# Nanobody variants against a Micromonospora GNAT family acetyltransferase

Target, an acetyltransferase (GNAT) family protein from Micromonospora: MGVFVVDKPDRPGELAACAVGTIDRRLGGPTNPSGLTGYVYNVVTDPGCRRRGYSRACLEALLEWFAGRGVRKIDLRASADGEPLYRSLGFVAVSGPTMRLNLPPR

Starting nanobody (the binder), numbered sequentially along the chain: QVQLVESGGGLVQPGGSLRLSCVASGFTDDSGWMNWFRQAPGKEREFVAGVNLGGGTTYYADSVKGRFTVSRDDAKNTVYLQMNSLKPEDTGVYYCKRFFWDTPRFLWGQGTQVTVSS

Co-folded model of the target and the binder:
Amino acid sequence: MGVFVVDKPDRPGELAACAVGTIDRRLGGPTNPSGLTGYVYNVVTDPGCRRRGYSRACLEALLEWFAGRGVRKIDLRASADGEPLYRSLGFVAVSGPTMRLNLPPR
Amino acid sequence: QVQLVESGGGLVQPGGSLRLSCVASGFTDDSGWMNWFRQAPGKEREFVAGVNLGGGTTYYADSVKGRFTVSRDDAKNTVYLQMNSLKPEDTGVYYCKRFFWDTPRFLWGQGTQVTVSS
């Protein structure tokens, strides 16, 4: 798991932003022979720190971490607020619905 | 050693145009992602525009959409920022920032000054 944070400039130890990601090994295919897939979670910016590039800084560090581990396919679920940032870093929308099965508790 | 060098800044009147260049050298993998940022006096660096060097997808900040265009000349390892209809609020130091698979890191150029004043 990779975790990258930026502290508030005036309050060290208080987070302005963070980004978290994980690496899964899946079956390899033509577009991703290694089968390594990164997934980005918890891209969060403190409301008072928005529009200052802090989430971008966290996300770029996370992308460097993925790349250093040989991960070339990276997925996320974009919120409307986050989408312009992700697009500016080369993320594109992919086709196909996300589906979920909830199994009842036994 | 991987390097980025910006050039093409200058003084221009409102409504004018400039073309910035970002020349990259010292790399072996020509894929990655390249962004333009700017920093006005007393403000933080802000994203302006970017391009995915592998696929050519481009993105622009809302404040520059329709006025600025990113283009590239792969033979020269250069990415351009064509800036049209310039406004005083576009004044600042413009930086290129590029991801290099060779390192693998994002690296900054040293910046080029753009001043838009009447």

All structures and binding effects described here, however plausible, were predicted and not measured.

## 1. W101Y, P104I, F106I

All three mutations fell in the binder's CDR3. W101 had rested against target A67 and R72, and P104 against A67. F106 had lain on target E60 and E64, with a backbone hydrogen bond to E64.

The variant seemed, by prediction, to bind far less strongly than the parent, which was kept. It could not be placed reliably on the target. Reshaping three side chains along one target helix may have spoiled the fit.

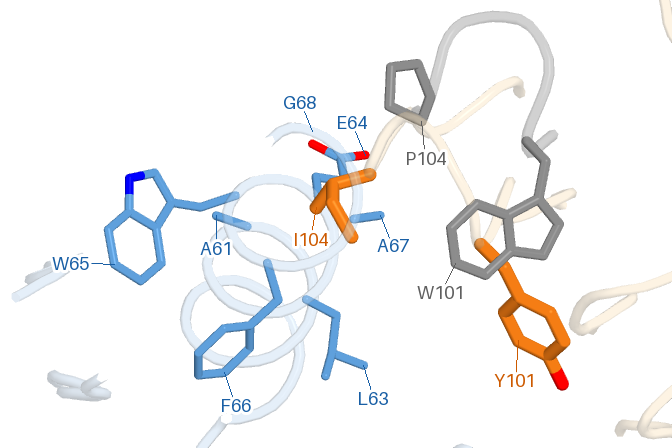
W101Y and P104I overlaid on the parent's pose near target E64 and A67, with old side chains gray, new ones orange and target residues blue. The close-ups each come from a single predicted structure, whose polar contacts are dashed; some don't hold up in repeat predictions, and the text doesn't count them.

## 2. S31I, Y59N, F106P

Binder S31 in CDR1 had only grazed target R72. Y59 in CDR2 had leaned on target R87 and S88, and F106 on E60 and E64.

With these mutations, recognition of the target was predicted to deteriorate sharply, and the parent stayed. No dependable binding mode emerged. Asparagine and proline offer much less surface than the aromatic rings they replaced, so two separate patches may have loosened together.

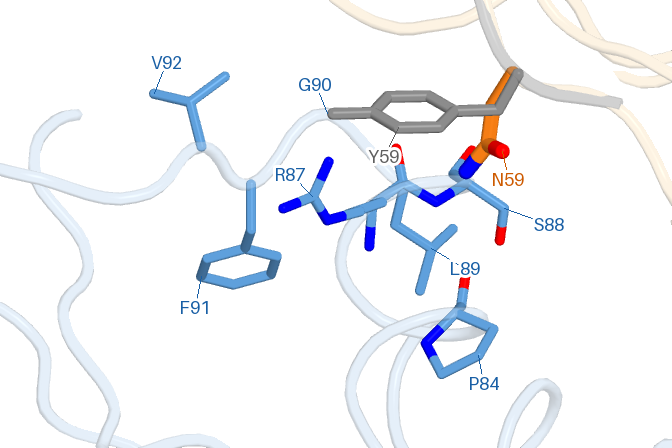
Y59N overlaid on the parent's pose, beside target R87 and S88.

## 3. Y59F, F106L

Binder Y59, which had touched target R87 and S88, lost only its hydroxyl. F106, which had covered target E60 and E64, became leucine.

Predicted affinity was far lower than the parent's, and the variant was dropped. Its position on the target was uncertain. Both mutations were conservative, suggesting that hydrophobicity alone was insufficient at one or both sites.

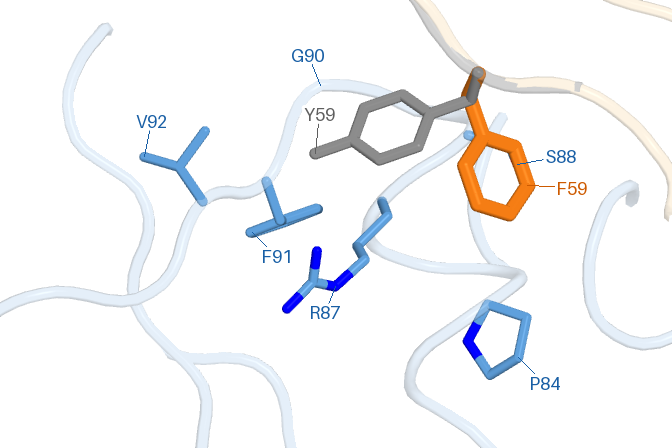
Y59F overlaid on the parent's pose, near target R87, S88 and G90.

## 4. D29T, N52S, Y59F

Binder D29 in CDR1 had brushed target R72, and N52 in CDR2 had brushed G90. Y59 had sat against target R87 and S88.

The expected effect on affinity was strongly detrimental, so the parent remained. The model found no convincing complex. Y59F recurred here with only peripheral mutations, which cast suspicion on the missing hydroxyl, although no hydrogen bond had been seen for it.

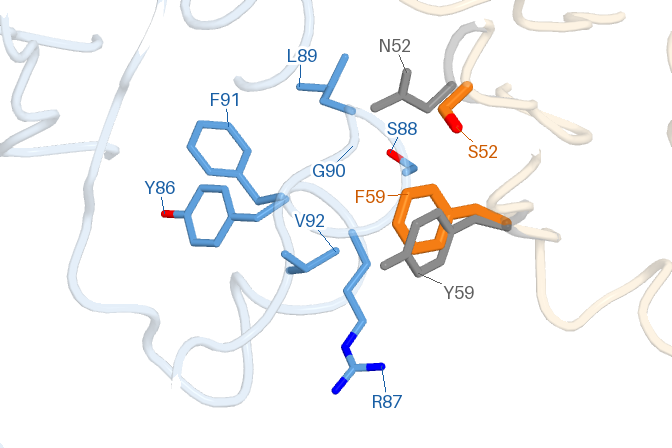
Y59F and N52S overlaid on the parent's pose, near target R87, S88 and G90.

## 5. S31Q, Y59H, W101E

Binder S31 had lain at the edge of target R72. Y59 had contacted target R87 and S88, and W101 had contacted A67 and R72.

Modelled binding dropped steeply, and the mutations were discarded. No trustworthy pose was obtained. Glutamate could in principle pair with target R72, but the smaller, more polar side chains at binder positions 59 and 101 probably gave up useful packing.

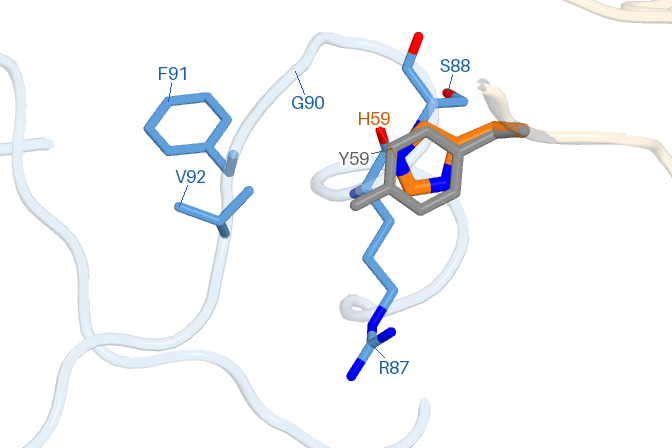
Y59H overlaid on the parent's pose, next to target R87 and S88.

## 6. K97Y, W101Q, F106K

In CDR3, binder K97 had formed a salt bridge with target E60. W101 had met target A67 and R72, and F106 had met E60 and E64.

The variant was predicted to bind much worse, leaving the parent in place. Its docking was unresolved. Tyrosine could not preserve the salt bridge, and a lysine at binder position 106 apparently did not compensate for that and the two lost aromatic side chains.

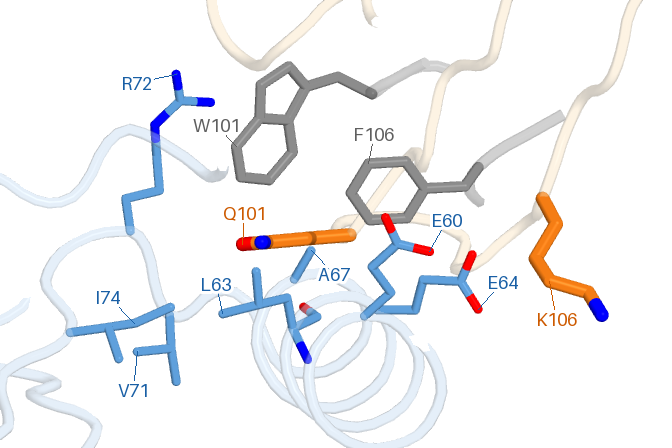
W101Q and F106K overlaid on the parent's pose, with target E60, E64, A67 and R72.

## 7. Y59A, P104V, F106W

Binder Y59 had packed against target R87 and S88, P104 against A67, and F106 against E60 and E64.

In the model, this variant appeared to bind far more weakly than the parent, and it was set aside. No pose was credible. Alanine probably left a gap at binder position 59, while tryptophan may have been too bulky at 106.

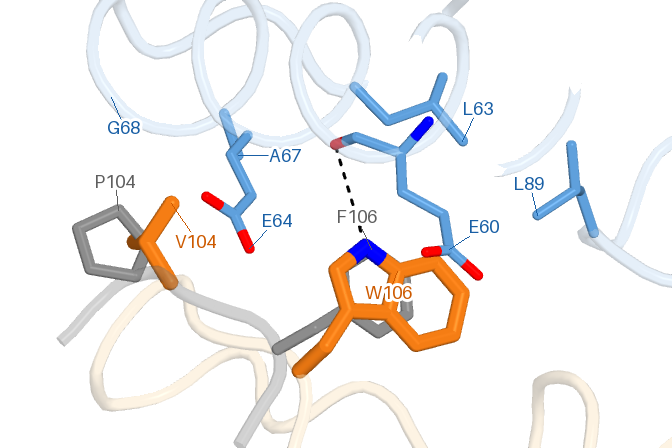
F106W and P104V near target E60, E64 and A67.

## 8. W33F, P104T, F106W

Binder W33 in CDR1 had spread over target S88, L89 and G90, hydrogen bonding to the S88 backbone. P104 had touched target A67, and F106 had touched E60 and E64.

Recognition was expected to deteriorate greatly, and the parent was retained. The variant found no reliable placement. Phenylalanine has no side-chain hydrogen bond donor, a possible cost at binder position 33, though either CDR3 mutation could also have been responsible.

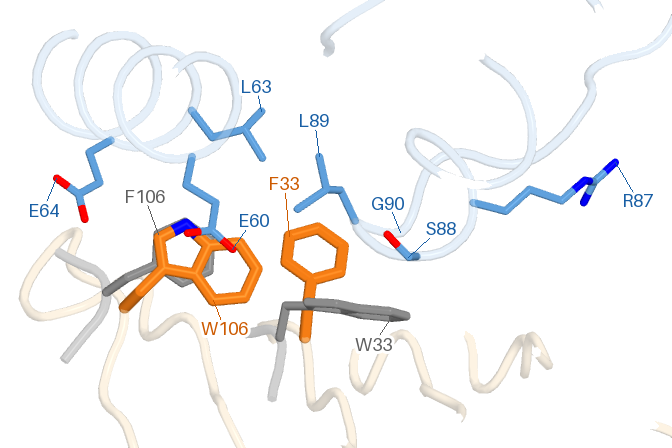
F106W and W33F with target E60, E64, S88 and L89.

## 9. D30S, W33T, W101F

Binder D30 had made no consistent target contact. W33 had covered target S88 to G90 and bonded to the S88 backbone, while W101 had lain against A67 and R72.

Predicted affinity was higher, and this variant became the parent. Binder T33 packed only against target L89, and F101 made a backbone hydrogen bond to R72. S30 stayed clear of the target. Binder F99 left target A67 and gained L63, while framework E44 packed and hydrogen bonded with target Y54. Trimming both tryptophans may have let the nanobody seat differently, but no mutation could be credited alone.

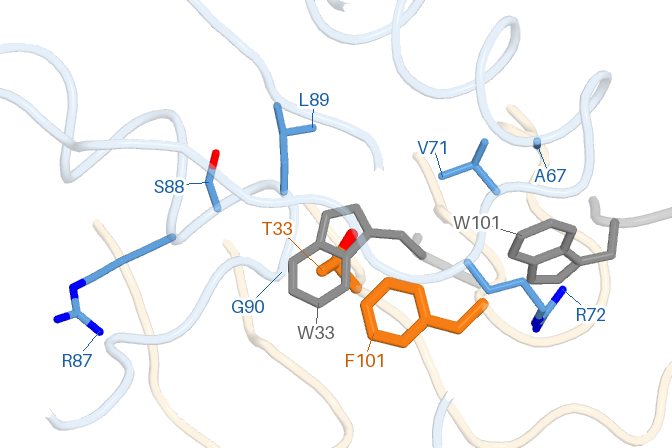
W33T and W101F with target A67, R72, S88 and L89.

## 10. N35S, F101E, F106K

In the new parent, binder N35 had hydrogen bonded to the target S88 backbone, and F101 had made its backbone bond to R72. F106 had touched target E60, E64 and L89, with a backbone bond to E64.

The computed effect on affinity was severely detrimental, and nothing was carried forward. The complex was poorly defined. Serine may have been too short to reach target S88, and charges that looked complementary again seemed poor substitutes for aromatic rings.

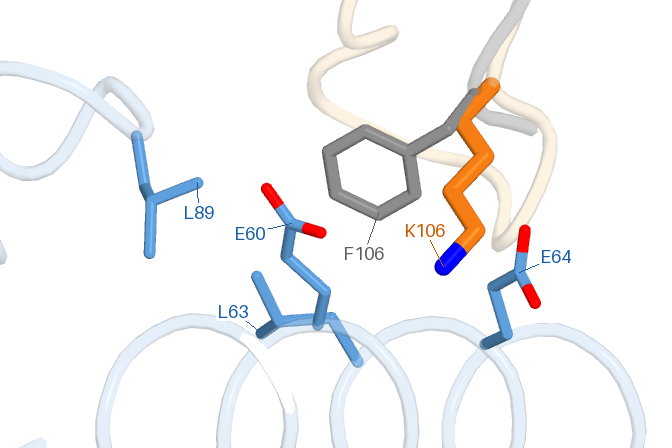
F106K overlaid on the parent's pose, among target E60, L63, E64 and L89.

## 11. G55N, D102N, P104A

Binder G55 in CDR2 had lacked any steady contact. In CDR3, D102 had made a backbone hydrogen bond to target R72, and P104 had rested on A67.

Predicted binding rose, and these mutations joined the parent. Binder N102 kept the R72 bond, N55 grazed target V92, and A104 lightly touched E64 and A67. Binder T33 gained a hydrogen bond to the target S88 backbone, and F101 settled onto G90. Binder E44 lost target Y54, and F106 lost its backbone bond to E64. Replacing the rigid proline may have let CDR3 adjust, favoring contacts around target S88 to G90, though the mutations were not tested separately.

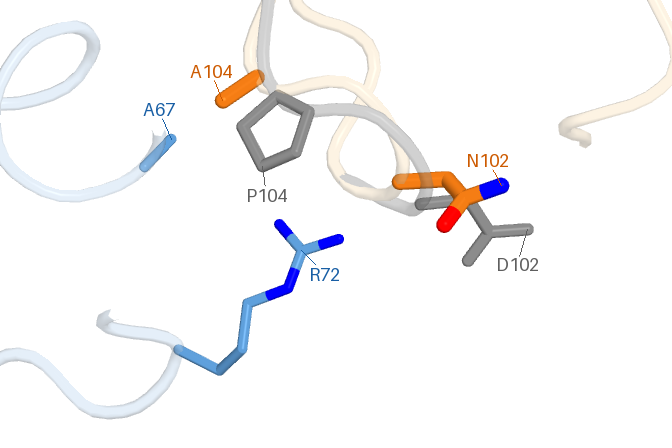
P104A and D102N beside target A67 and R72.

## 12. G54N, T57S

Neither G54 nor T57, both in the binder's CDR2, had touched the target consistently.

The variant was predicted to bind better and replaced the parent. Neither new residue made a steady contact, so the interface did not explain the gain. An effect on the shape of CDR2 was possible.

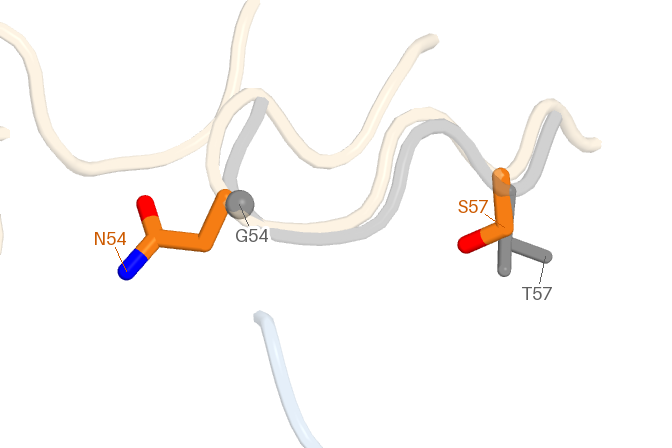
G54N and T57S, with no target residue close enough to be drawn.

## 13. T33I, N35H, F101Y

Binder T33 and N35 had both hydrogen bonded to the target S88 backbone, and T33 had also touched L89. F101 had lain on target G90, with a backbone bond to R72.

The variant seemed to bind much less strongly in the prediction, so the parent stood. Binder I33 packed against target L89 and G90 but lost the S88 bond, which H35 kept. Y101 held the R72 bond but left G90, and framework F47 lost target S88. Binder Y59 gained a bond to the target R87 backbone, and F106 regained its bond to E64. Larger side chains may have disturbed the fit around target S88 and G90, at a cost the added bonds did not repay.

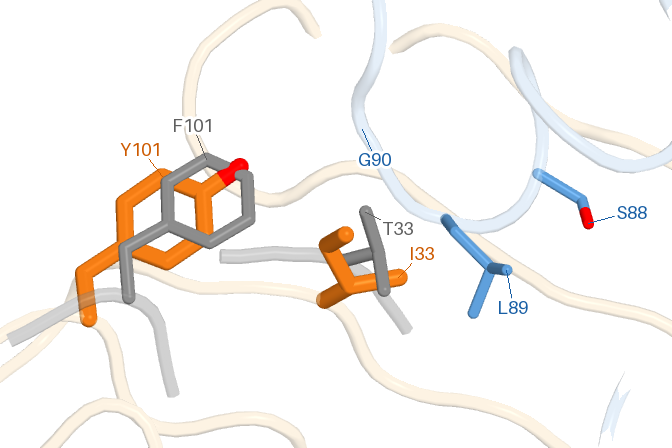
T33I and F101Y against target S88, L89 and G90.

## 14. F99L, R105L, F106M

In CDR3, binder F99 had packed against target L63, and R105 had formed a salt bridge with E64. F106 had spanned target E60, E64 and L89.

Recognition was predicted to deteriorate badly, and the variant was not kept. It had no well-supported pose. Removing two rings and a positive charge probably cost both shape and charge complementarity with this acidic helix.

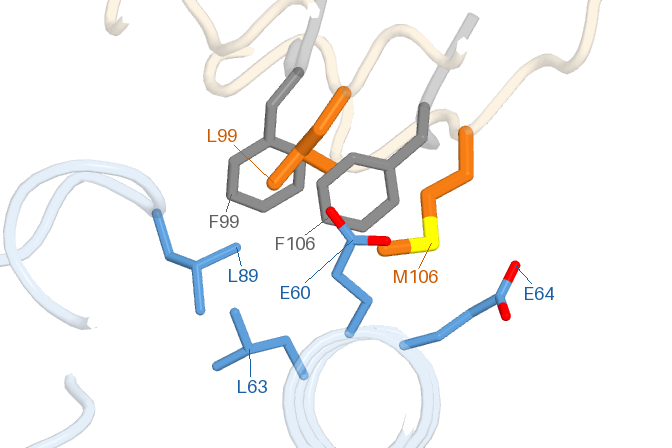
F106M and F99L with target E60, L63, E64 and L89.

## 15. N52K, Y59A, F106Y

Binder N52 had skimmed target G90 and V92. Y59 had leaned on target R87 and S88, and F106 on E60, E64 and L89.

Computed affinity was far below that of the parent, which was retained. The binding geometry was uncertain. Losing the ring at binder position 59 was a plausible cause, as was adding a hydroxyl at 106 near the nonpolar target L89.

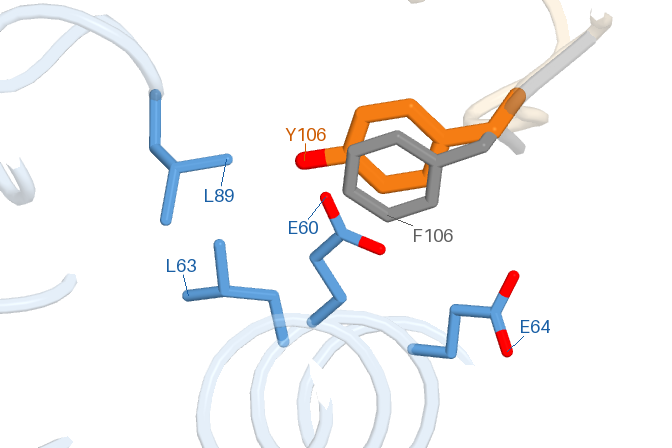
F106Y overlaid on the parent's pose, near target E60, E64 and L89.

## 16. N55D, F101L, N102S

Binder N55 had made slight contact with target V92. F101 and N102 had both made backbone hydrogen bonds to target R72, and F101 had also covered G90.

The predicted effect on affinity was highly detrimental, and the parent was unchanged. Binder D55 formed a salt bridge with target R87 and packed against V92. Binder N52 bonded to the target R87 and F91 backbones, and N54 to that of G90. Both R72 bonds survived, but L101 lost target G90. Binder T33 lost its bond to target S88, F47 its packing on S88, and E44 its contact with R52. The nanobody may have tilted toward CDR2, trading central contacts for less valuable peripheral ones.

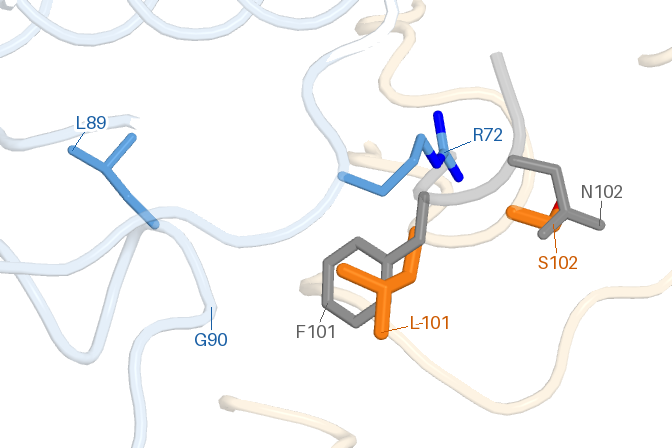
F101L and N102S near target R72, L89 and G90.

## 17. N35I, A104Q

Binder N35 had hydrogen bonded to the target S88 backbone. A104 had lightly touched target L63, E64 and A67.

Expected binding fell sharply, and both mutations were rejected. The model could not settle on a pose. Isoleucine could not supply the side-chain hydrogen bond, and glutamine may have crowded the target helix.

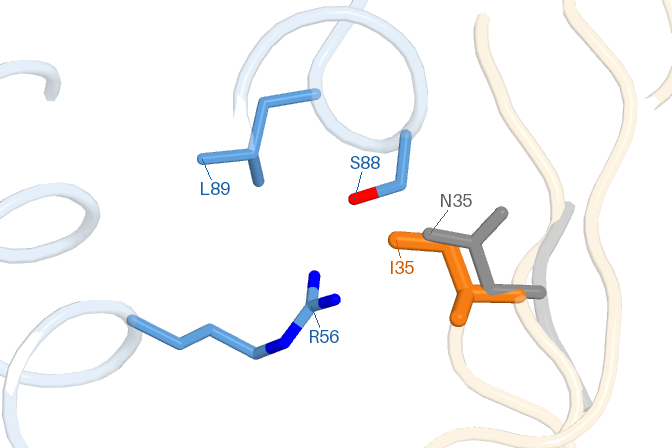
N35I overlaid on the parent's pose, with target R56, S88 and L89.

## 18. T33V, Y59Q, A104H

Binder T33 had bonded to the target S88 backbone and touched L89. Y59 had contacted target R87 and S88, and A104 had grazed L63, E64 and A67.

The variant was predicted to bind far worse, and the parent was kept. No reliable complex formed in the model. Valine matches threonine's shape but lacks its hydroxyl, which may have mattered, as may the lost ring at binder position 59 or the added bulk at 104.

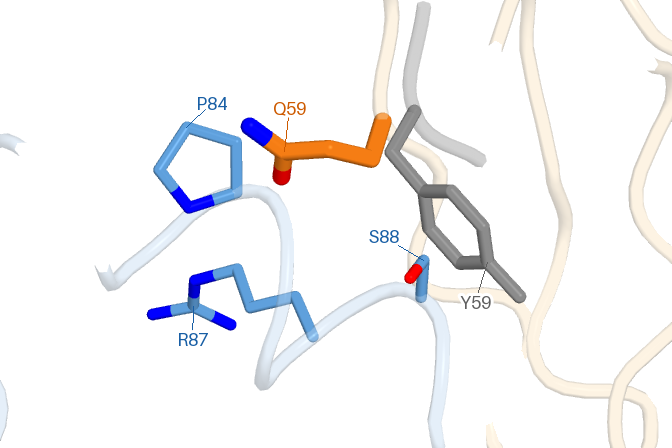
Y59Q beside target P84, R87 and S88.

## The final design and what the target favors

The best design was variant 12, carrying D30S, W33T, G54N, G55N, T57S, W101F, D102N and P104A. It was predicted to bind far better than the starting nanobody, with moderate confidence in its modelled interface.

Final sequence: QVQLVESGGGLVQPGGSLRLSCVASGFTDSSGTMNWFRQAPGKEREFVAGVNLNNGSTYYADSVKGRFTVSRDDAKNTVYLQMNSLKPEDTGVYYCKRFFFNTARFLWGQGTQVTVSS

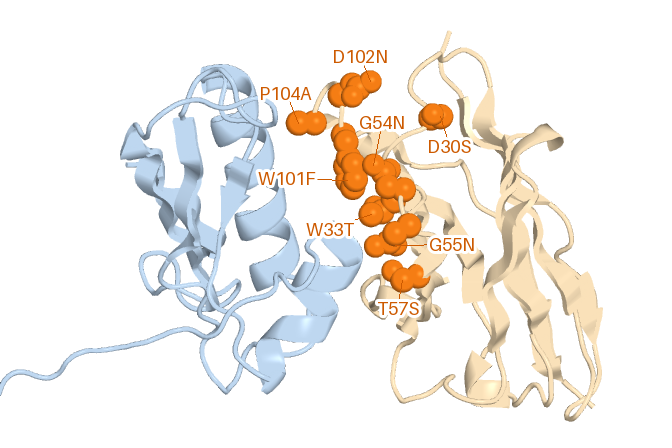
The final complex, with the target pale blue, the binder pale orange and side chains that differ from the start as orange spheres.

Because mutations always came in groups, preferences at single positions remained inferences. Around target R87 to G90, the predictions favored compact polar side chains, binder T33 and N35, bonding to the S88 backbone, with Y59 against R87 and S88. Along the helix bearing target E60, L63 and E64, they favored positive charges at binder K97 and R105, phenylalanines at 99 and 106, and a small alanine at 104.

Target R72 was held by backbone bonds from binder positions 101 and 102, with phenylalanine at 101 also covering target G90. Binder framework residues F37 and F47 packed against target R56, and E44 against R52, but none was varied.

The predictions argued against replacing binder Y59 or F106, since every variant that did so fared far worse, even with similar side chains. They also disfavored nonpolar residues at 33 and 35, bulk at 104, and extra hydrogen bonds or salt bridges gained at the expense of the fit around target S88 and G90.